# Side-chain replacements in a nanobody against an HPr family protein

The surface covered by this nanobody was formed by two helical stretches and neighboring loops, with a mixture of hydrophobic, polar and charged side chains. It belonged to a member of the phosphotransferase system HPr family.

Target sequence: MPLERLVTVTNPLGLHARPSARLVTVVNQFKSRVLLRRADDPNFVDAGSILSVMFLAAARGTPLVIRVEGEDEAAAMAAVVALFSEGQESSHVF

Starting nanobody: QVQLQESGGGLVQAGGSLRLSCAASGHSLSKYNIGWFRQAPGKEREFVGAILVIVDFASYADSVKDRFTISRDNAKNTVYLEMNNLKPEDTAVYYCAAIDPSAPGISTEDNYQYWGQGTQVTVSS

All structures and binding outcomes here were computed, not measured. Numbering runs sequentially along each chain and follows no antibody scheme. Every replacement was made in the binder, and each variant was compared with its parent, the best design up to that point.

## Phenylalanine 57 to leucine, serine 59 to alanine

In CDR2, Phe57 rested on target Ala78 and Ala79, while Ser59 grazed target Phe30 and Ala75. The predicted effect of the pair was much weaker binding, and the parent stayed. No reliable pose emerged, although leucine may have covered the alanines less well than a broad ring.

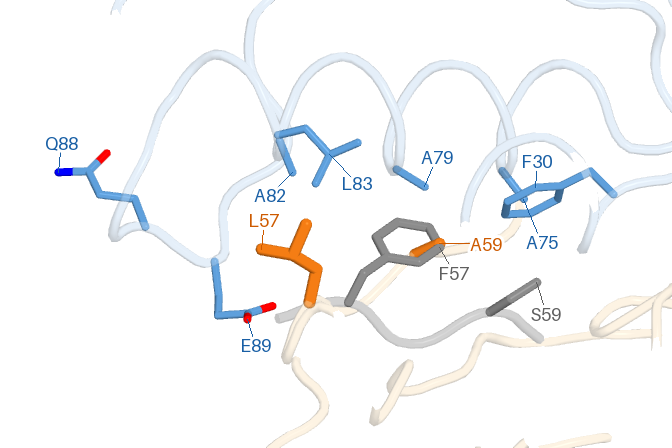
Phenylalanine 57 to leucine and serine 59 to alanine, with old side chains gray, new ones orange, and target residues including Phe30, Ala75 and Ala79 blue. Throughout, dashed lines are the polar contacts of just the one model drawn; the text follows the consensus of the predictions, so the two can differ.

## Valine 55 to tyrosine, isoleucine 106 to phenylalanine

Val55 in CDR2 sat against target Val26, Ala82 and Leu83. Ile106 in CDR3 lay on target Gln29, their backbones hydrogen-bonded. The replacements sharply reduced predicted affinity and were dropped. The variant could not be placed with confidence, perhaps because one or both rings were too bulky.

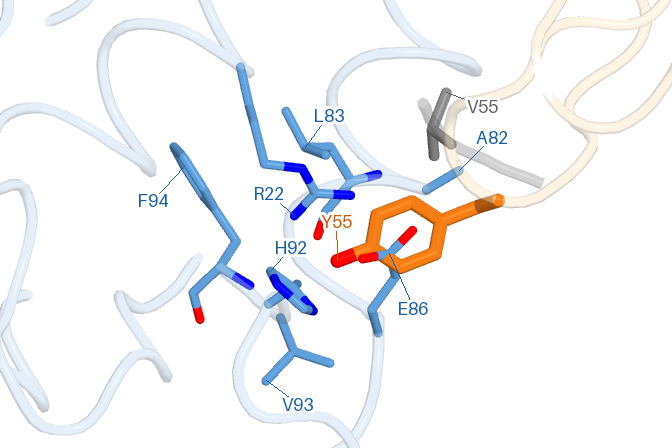
Valine 55 to tyrosine, overlaid on the parent's pose near target Arg22, Ala82, Leu83 and Glu86.

## Lysine 31 to aspartate

The binder's Lys31, in CDR1, had no lasting target contact. Per the model, aspartate probably did not alter affinity, and it was not kept. It found no partner either, which may explain why the charge reversal was tolerated.

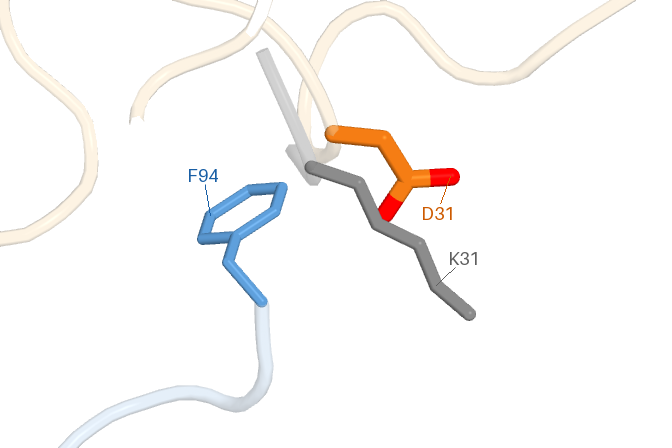
Lysine 31 to aspartate, with target Phe94.

## Asparagine 33 to serine, serine 102 to aspartate

Asn33 in CDR1 brushed target Gln29, and Ser102 in CDR3 brushed target Thr25. In this variant, modelled binding was far weaker than in the parent, which was retained. There was no dependable pose, and such light original contacts did not explain the loss.

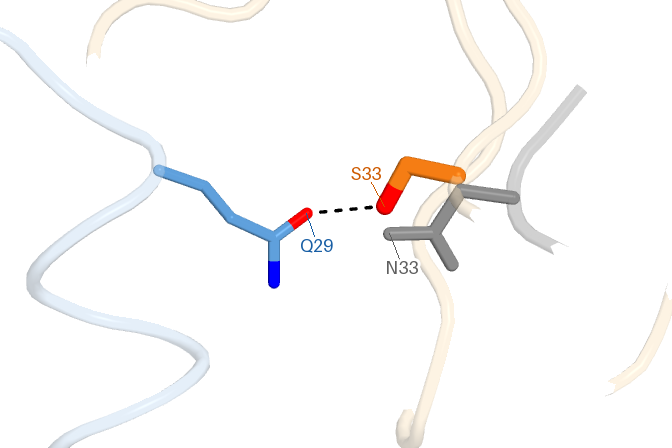
Asparagine 33 to serine, with target Gln29.

## Isoleucine 54 to leucine, valine 55 to threonine, phenylalanine 57 to leucine, glycine 105 to threonine

Ile54 touched target Arg22 and Thr25, with a backbone hydrogen bond to the arginine. Val55 and Phe57 covered the hydrophobic patch on the helices, and Gly105 paired backbones with target Asn28. Together, the replacements yielded a much looser predicted binder and were discarded. No trustworthy pose remained; poorer hydrophobic coverage was one possible cause.

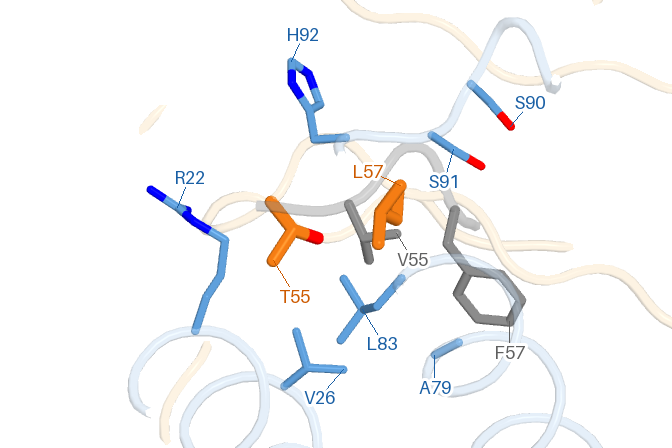
Valine 55 to threonine and phenylalanine 57 to leucine, with target Arg22, Val26, Ala79 and Leu83.

## Leucine 52 to glutamine, aspartate 56 to asparagine, proline 101 to isoleucine, serine 102 to glutamate

The original contacts were all faint: Leu52 with target Gln29, Asp56 with target Glu86, Pro101 with target Thr25 and Gln29, and Ser102 with target Thr25. The expected effect was far weaker binding, so the parent stood. The pose was uncertain, and no single replacement could be blamed, though losing proline may have loosened CDR3.

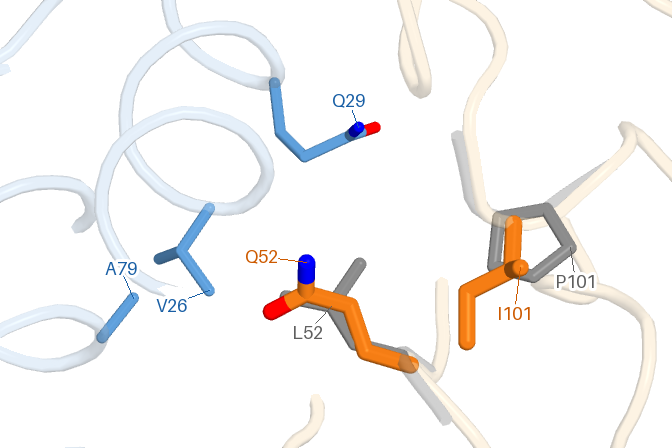
Leucine 52 to glutamine and proline 101 to isoleucine, overlaid on the parent's pose with target Val26, Gln29 and Ala79.

## Asparagine 33 to aspartate

Asn33, at the edge of target Gln29, was now changed alone. The replacement greatly reduced computed affinity and was rejected. No convincing pose was found. Aspartate has nearly asparagine's shape, so the added charge or the lost hydrogen-bond donor was probably responsible.

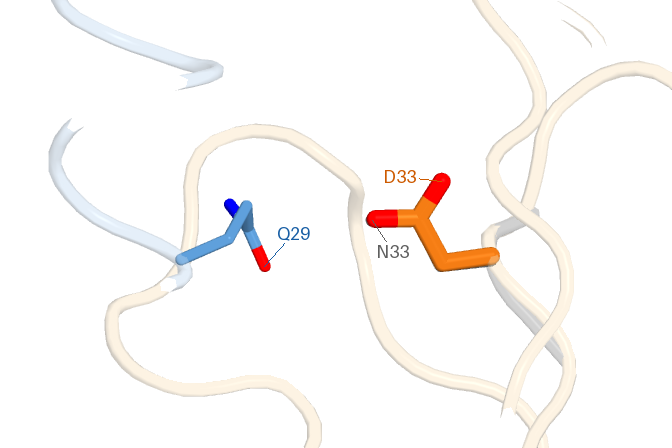
Asparagine 33 to aspartate, overlaid on the parent's pose beside target Gln29.

## Leucine 52 to valine

Leu52 in CDR2 only just reached target Gln29. Per the model, valine probably lowered affinity, and leucine stayed. Valine skimmed target Gln29 and Phe30 in a shifted pose, which brought Ile51 and Asp56 onto target Phe94 and Ile54 onto target Val26. Despite those additions, the shorter side chain may have seated the loop less well.

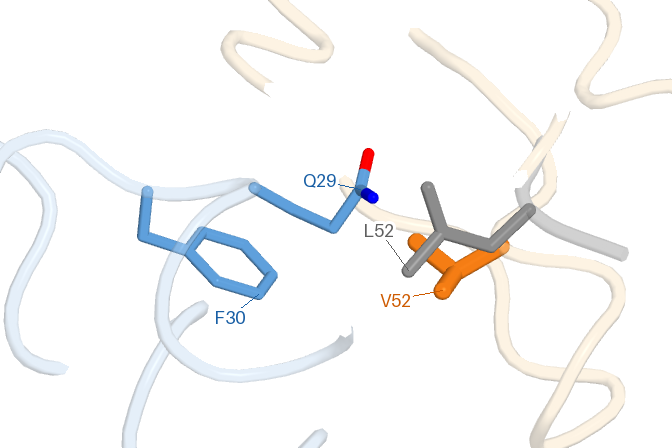
Leucine 52 to valine, with target Gln29 and Phe30.

## Serine 102 to arginine

Ser102 made glancing contact with target Thr25. In the arginine variant, predicted binding was stronger, and it became the new parent. Arg102 also merely grazed that threonine, so the contacts did not explain the gain.

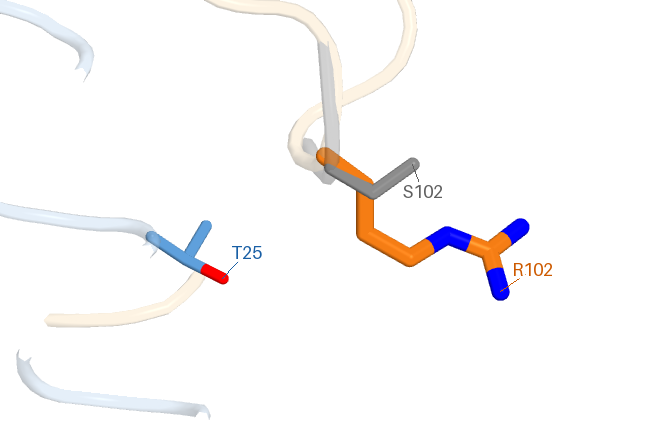
Serine 102 to arginine, with target Thr25.

## Isoleucine 99 to lysine, glycine 105 to tyrosine

In CDR3, Ile99 had no stable partner, and Gly105 shared a backbone hydrogen bond with target Asn28. The pair yielded a tighter modelled binder and was carried forward.

Lys99 hydrogen-bonded to target Gln29, while Tyr105 kept the backbone bond and lay against target Phe30 and Lys31. Elsewhere, Asn33 gained a hydrogen bond to target Gln29, Leu52 met target Phe30, Ile54 exchanged target Thr25 for Val26, and Pro104 left target Asn28. A new donor and a broad ring could both have helped, but neither was tested alone.

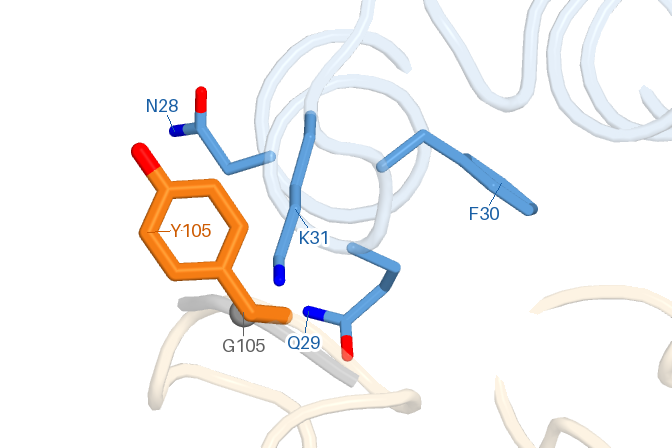
Glycine 105 to tyrosine, with target Asn28, Gln29, Phe30 and Lys31.

## Leucine 52 to lysine, aspartate 56 to glutamate, arginine 102 to lysine, tyrosine 105 to serine

Leu52 leaned on target Phe30, and Tyr105 engaged target Asn28, Phe30 and Lys31. Asp56 had a backbone hydrogen bond with target Glu86, whereas Arg102 had no persistent contact. The computed effect was much weaker binding, and none of the replacements was kept. The pose was unresolved, plausibly because lysine and serine removed hydrophobic cover from target Phe30.

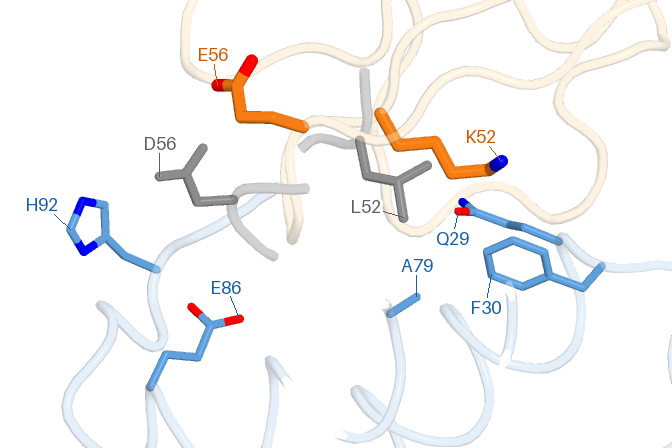
Leucine 52 to lysine and aspartate 56 to glutamate, with target Gln29, Phe30 and Glu86.

## Lysine 31 to asparagine, isoleucine 54 to leucine, threonine 108 to aspartate, aspartate 110 to glutamate

Ile54 contacted target Arg22, Val26 and Phe94, and Thr108 in CDR3 hydrogen-bonded to target Lys31. The binder's own Lys31 and Asp110 had no regular target partners. The replacements enhanced predicted affinity, and this variant became the parent.

Asp108 formed a salt bridge with target Lys31. Leu54 kept the backbone bond to target Arg22 and rested on target Thr25 and Phe94, while Asn31 and Glu110 remained unengaged. The charge pairing was a plausible source of the gain, though it was never isolated.

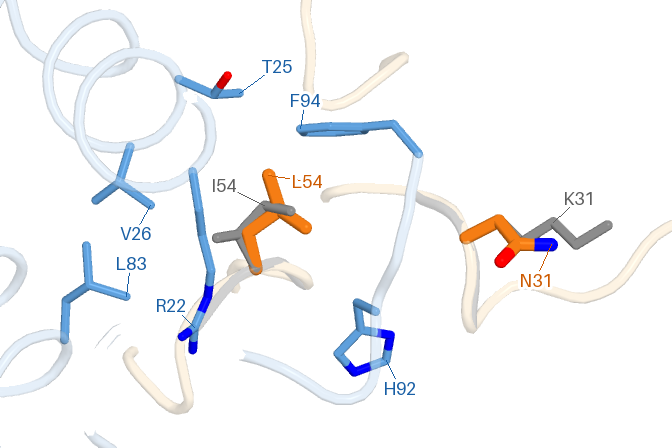
Isoleucine 54 to leucine and lysine 31 to asparagine, with target Arg22, Thr25, Val26 and Phe94.

## Valine 53 to threonine, phenylalanine 57 to valine, arginine 102 to aspartate, tyrosine 105 to lysine

In this parent, Val53 touched target His92, and Phe57 spanned target Phe30, Ala75, Ala78 and Ala79. Arg102 lay on target Phe94, and Tyr105 still held target Asn28, Phe30 and Lys31. Per the model, the set probably lowered affinity, and it was dropped.

Lys105 preserved tyrosine's contacts, but Thr53 lost its partner, Val57 reached only target Ala78 and Ala79, and Asp102 just brushed target Thr25. Neighboring CDR2 contacts also rearranged. Reduced packing was a likely contributor.

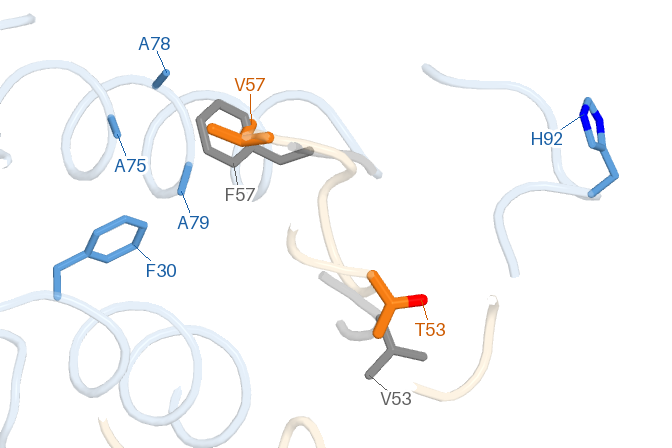
Phenylalanine 57 to valine and valine 53 to threonine, with target Phe30, Ala75, Ala78, Ala79 and His92.

## Serine 30 to threonine

The binder's Ser30, in CDR1, lightly touched target His92. In the threonine variant, computed binding was about as strong as in the parent, which stayed. Thr30 made no lasting contact, suggesting that the original touch mattered little.

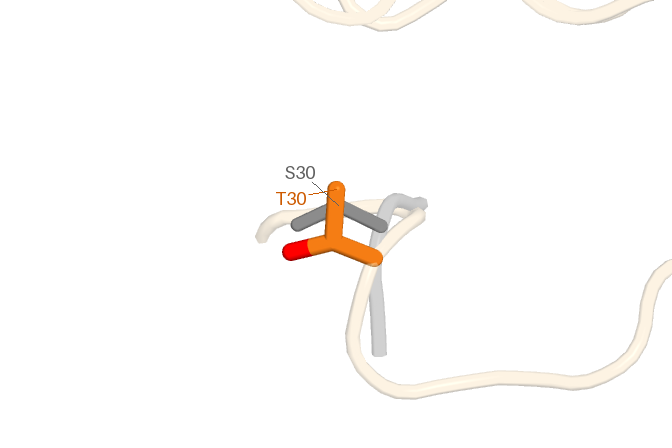
Serine 30 to threonine, with no target residue near enough to draw.

## Serine 30 to tyrosine

The same serine beside target His92 was exchanged for a large aromatic residue. This yielded a binder predicted to be roughly equivalent to the parent, and it was not adopted. Tyr30 hydrogen-bonded to target Ser91, but a peripheral bond may only repay the cost of displacing water.

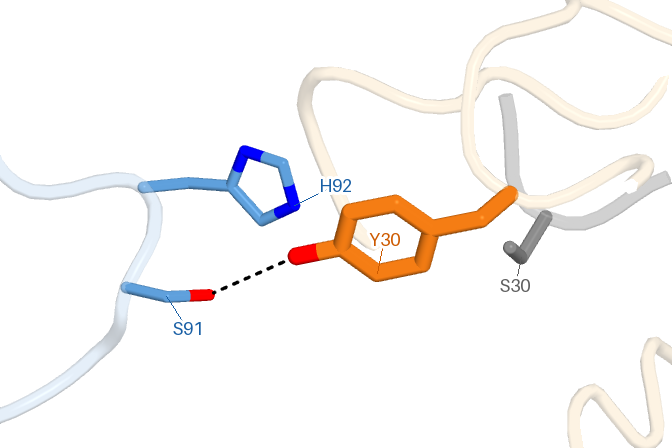
Serine 30 to tyrosine, with target Ser91 and His92.

## Leucine 52 to phenylalanine

Leu52 sat against target Phe30. The expected effect of phenylalanine was neither stronger nor weaker binding, so leucine remained. The ring contacted target Gln29 and Phe30, but binder Phe57 and Ile106 both lost their hold on the latter, apparently cancelling any benefit.

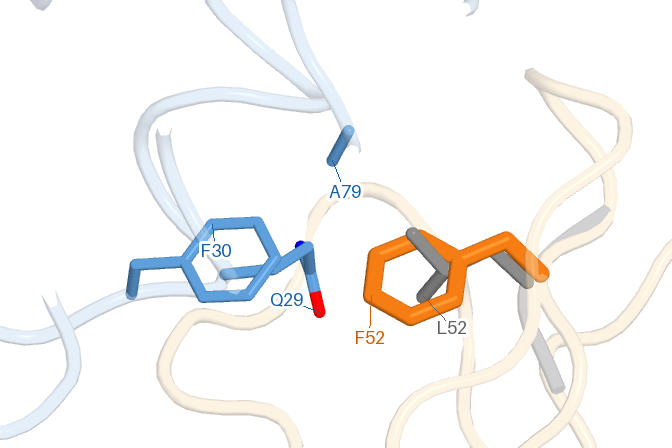
Leucine 52 to phenylalanine, with target Gln29, Phe30 and Ala79.

## Phenylalanine 57 to leucine

Phe57, bridging target Phe30, Ala75, Ala78 and Ala79, was now changed alone. The replacement reduced predicted affinity and was set aside. Leu57 retained only target Ala78. Leu54 gained target Val26, Val55 traded that residue for target Ala79, and Asp56 lost both its backbone bond and its like-charge approach to target Glu86. Small alanines probably leave a shallow surface that a flat ring covers better.

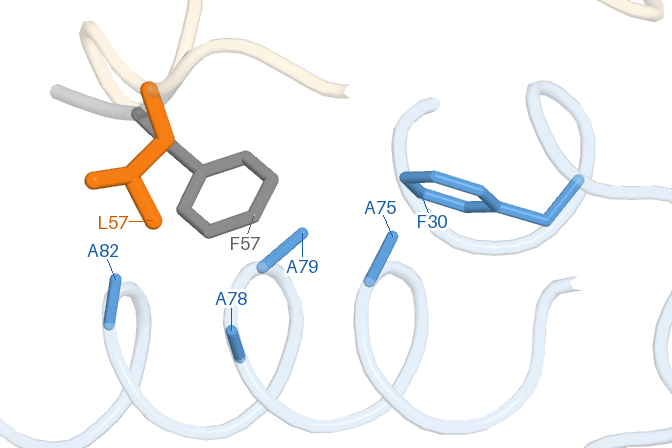
Phenylalanine 57 to leucine, with target Phe30, Ala75, Ala78 and Ala79.

## Valine 55 to glutamate, alanine 103 to leucine

Val55 nestled among target Val26, Ala82 and Leu83, and Ala103 had a backbone hydrogen bond to target Gln29. Per the model, the pair probably lowered affinity severely, and the parent was kept.

Leu103 preserved its bond. Glu55 left the hydrophobic patch for a salt bridge with target Arg22, lying against the like-charged target Glu86. Binder Leu54 and Asp56 also lost their backbone bonds. The salt bridge apparently could not offset the repulsion and lost packing, although a cost from Leu103 was not excluded.

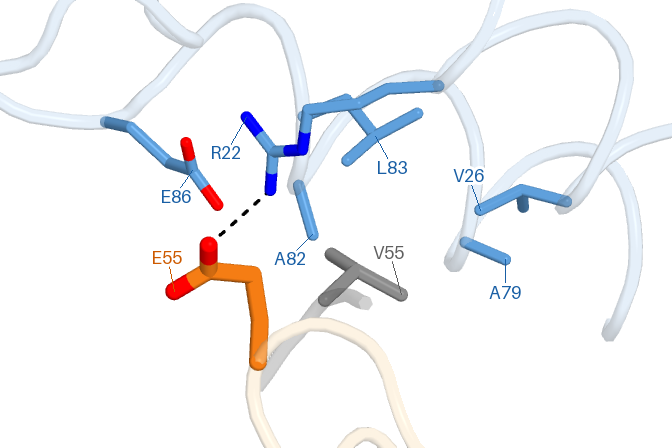
Valine 55 to glutamate, with target Arg22, Val26, Ala82, Leu83 and Glu86.

## Phenylalanine 57 to isoleucine, serine 107 to valine

Phe57 covered target Phe30 and the nearby alanines, while Ser107 in CDR3 grazed target Lys31. In this variant, modelled binding was weaker than in the parent, which again stayed. Val107 settled against that lysine. Ile57 touched target Ala78, Ala79 and Ala82 but lost target Phe30 and Ala75, and CDR2 rearranged as it had with Leu57. The missing ring was the likeliest cause.

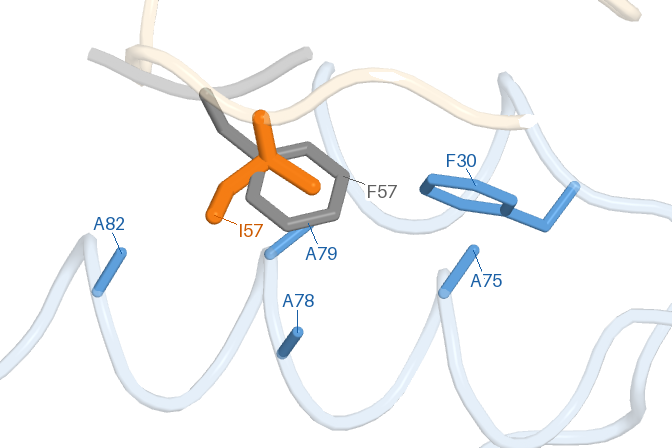
Phenylalanine 57 to isoleucine, with target Phe30, Ala75, Ala78, Ala79 and Ala82.

## The resulting nanobody

The best design carried serine 102 to arginine, isoleucine 99 to lysine, glycine 105 to tyrosine, lysine 31 to asparagine, isoleucine 54 to leucine, threonine 108 to aspartate and aspartate 110 to glutamate. It was predicted to bind far better than the starting nanobody, with a confidently modelled interface.

Final sequence: QVQLQESGGGLVQAGGSLRLSCAASGHSLSNYNIGWFRQAPGKEREFVGAILVLVDFASYADSVKDRFTISRDNAKNTVYLEMNNLKPEDTAVYYCAAKDPRAPYISDEENYQYWGQGTQVTVSS

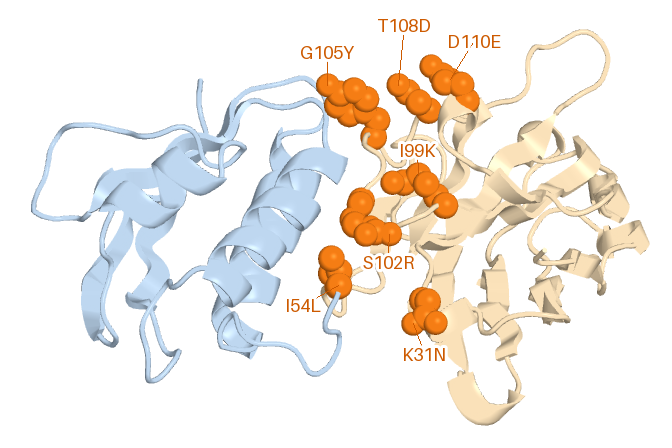
The whole final complex, with the target pale blue, the binder pale orange, and side chains that differ from the start as orange spheres.

## What this target wanted from a binder

In CDR2, the predictions favored fitted hydrophobic side chains: compact Val55 against target Val26, Ala82 and Leu83, and aromatic Phe57 across target Phe30 and the helical alanines. Binder position 52 accepted leucine or phenylalanine but fared worse with valine.

Around target Gln29, they favored the donors Asn33 and Lys99, alongside backbone hydrogen bonds involving binder Pro101, Ala103 and Ile106. The preferred CDR3 also placed Tyr105 on target Phe30 and Lys31, and acidic Asp108 beside that lysine. Binder Lys99, Tyr105 and Asp108 were supported only in combinations, whereas Arg102 helped on its own.

The predictions argued against aspartate at binder position 33 and aliphatic replacements at 57. Combined variants also cautioned against polar, charged or bulky residues at 55 and acids at 102. The single replacements tried at binder positions 30 and 31 made little predicted difference, even when one added a hydrogen bond.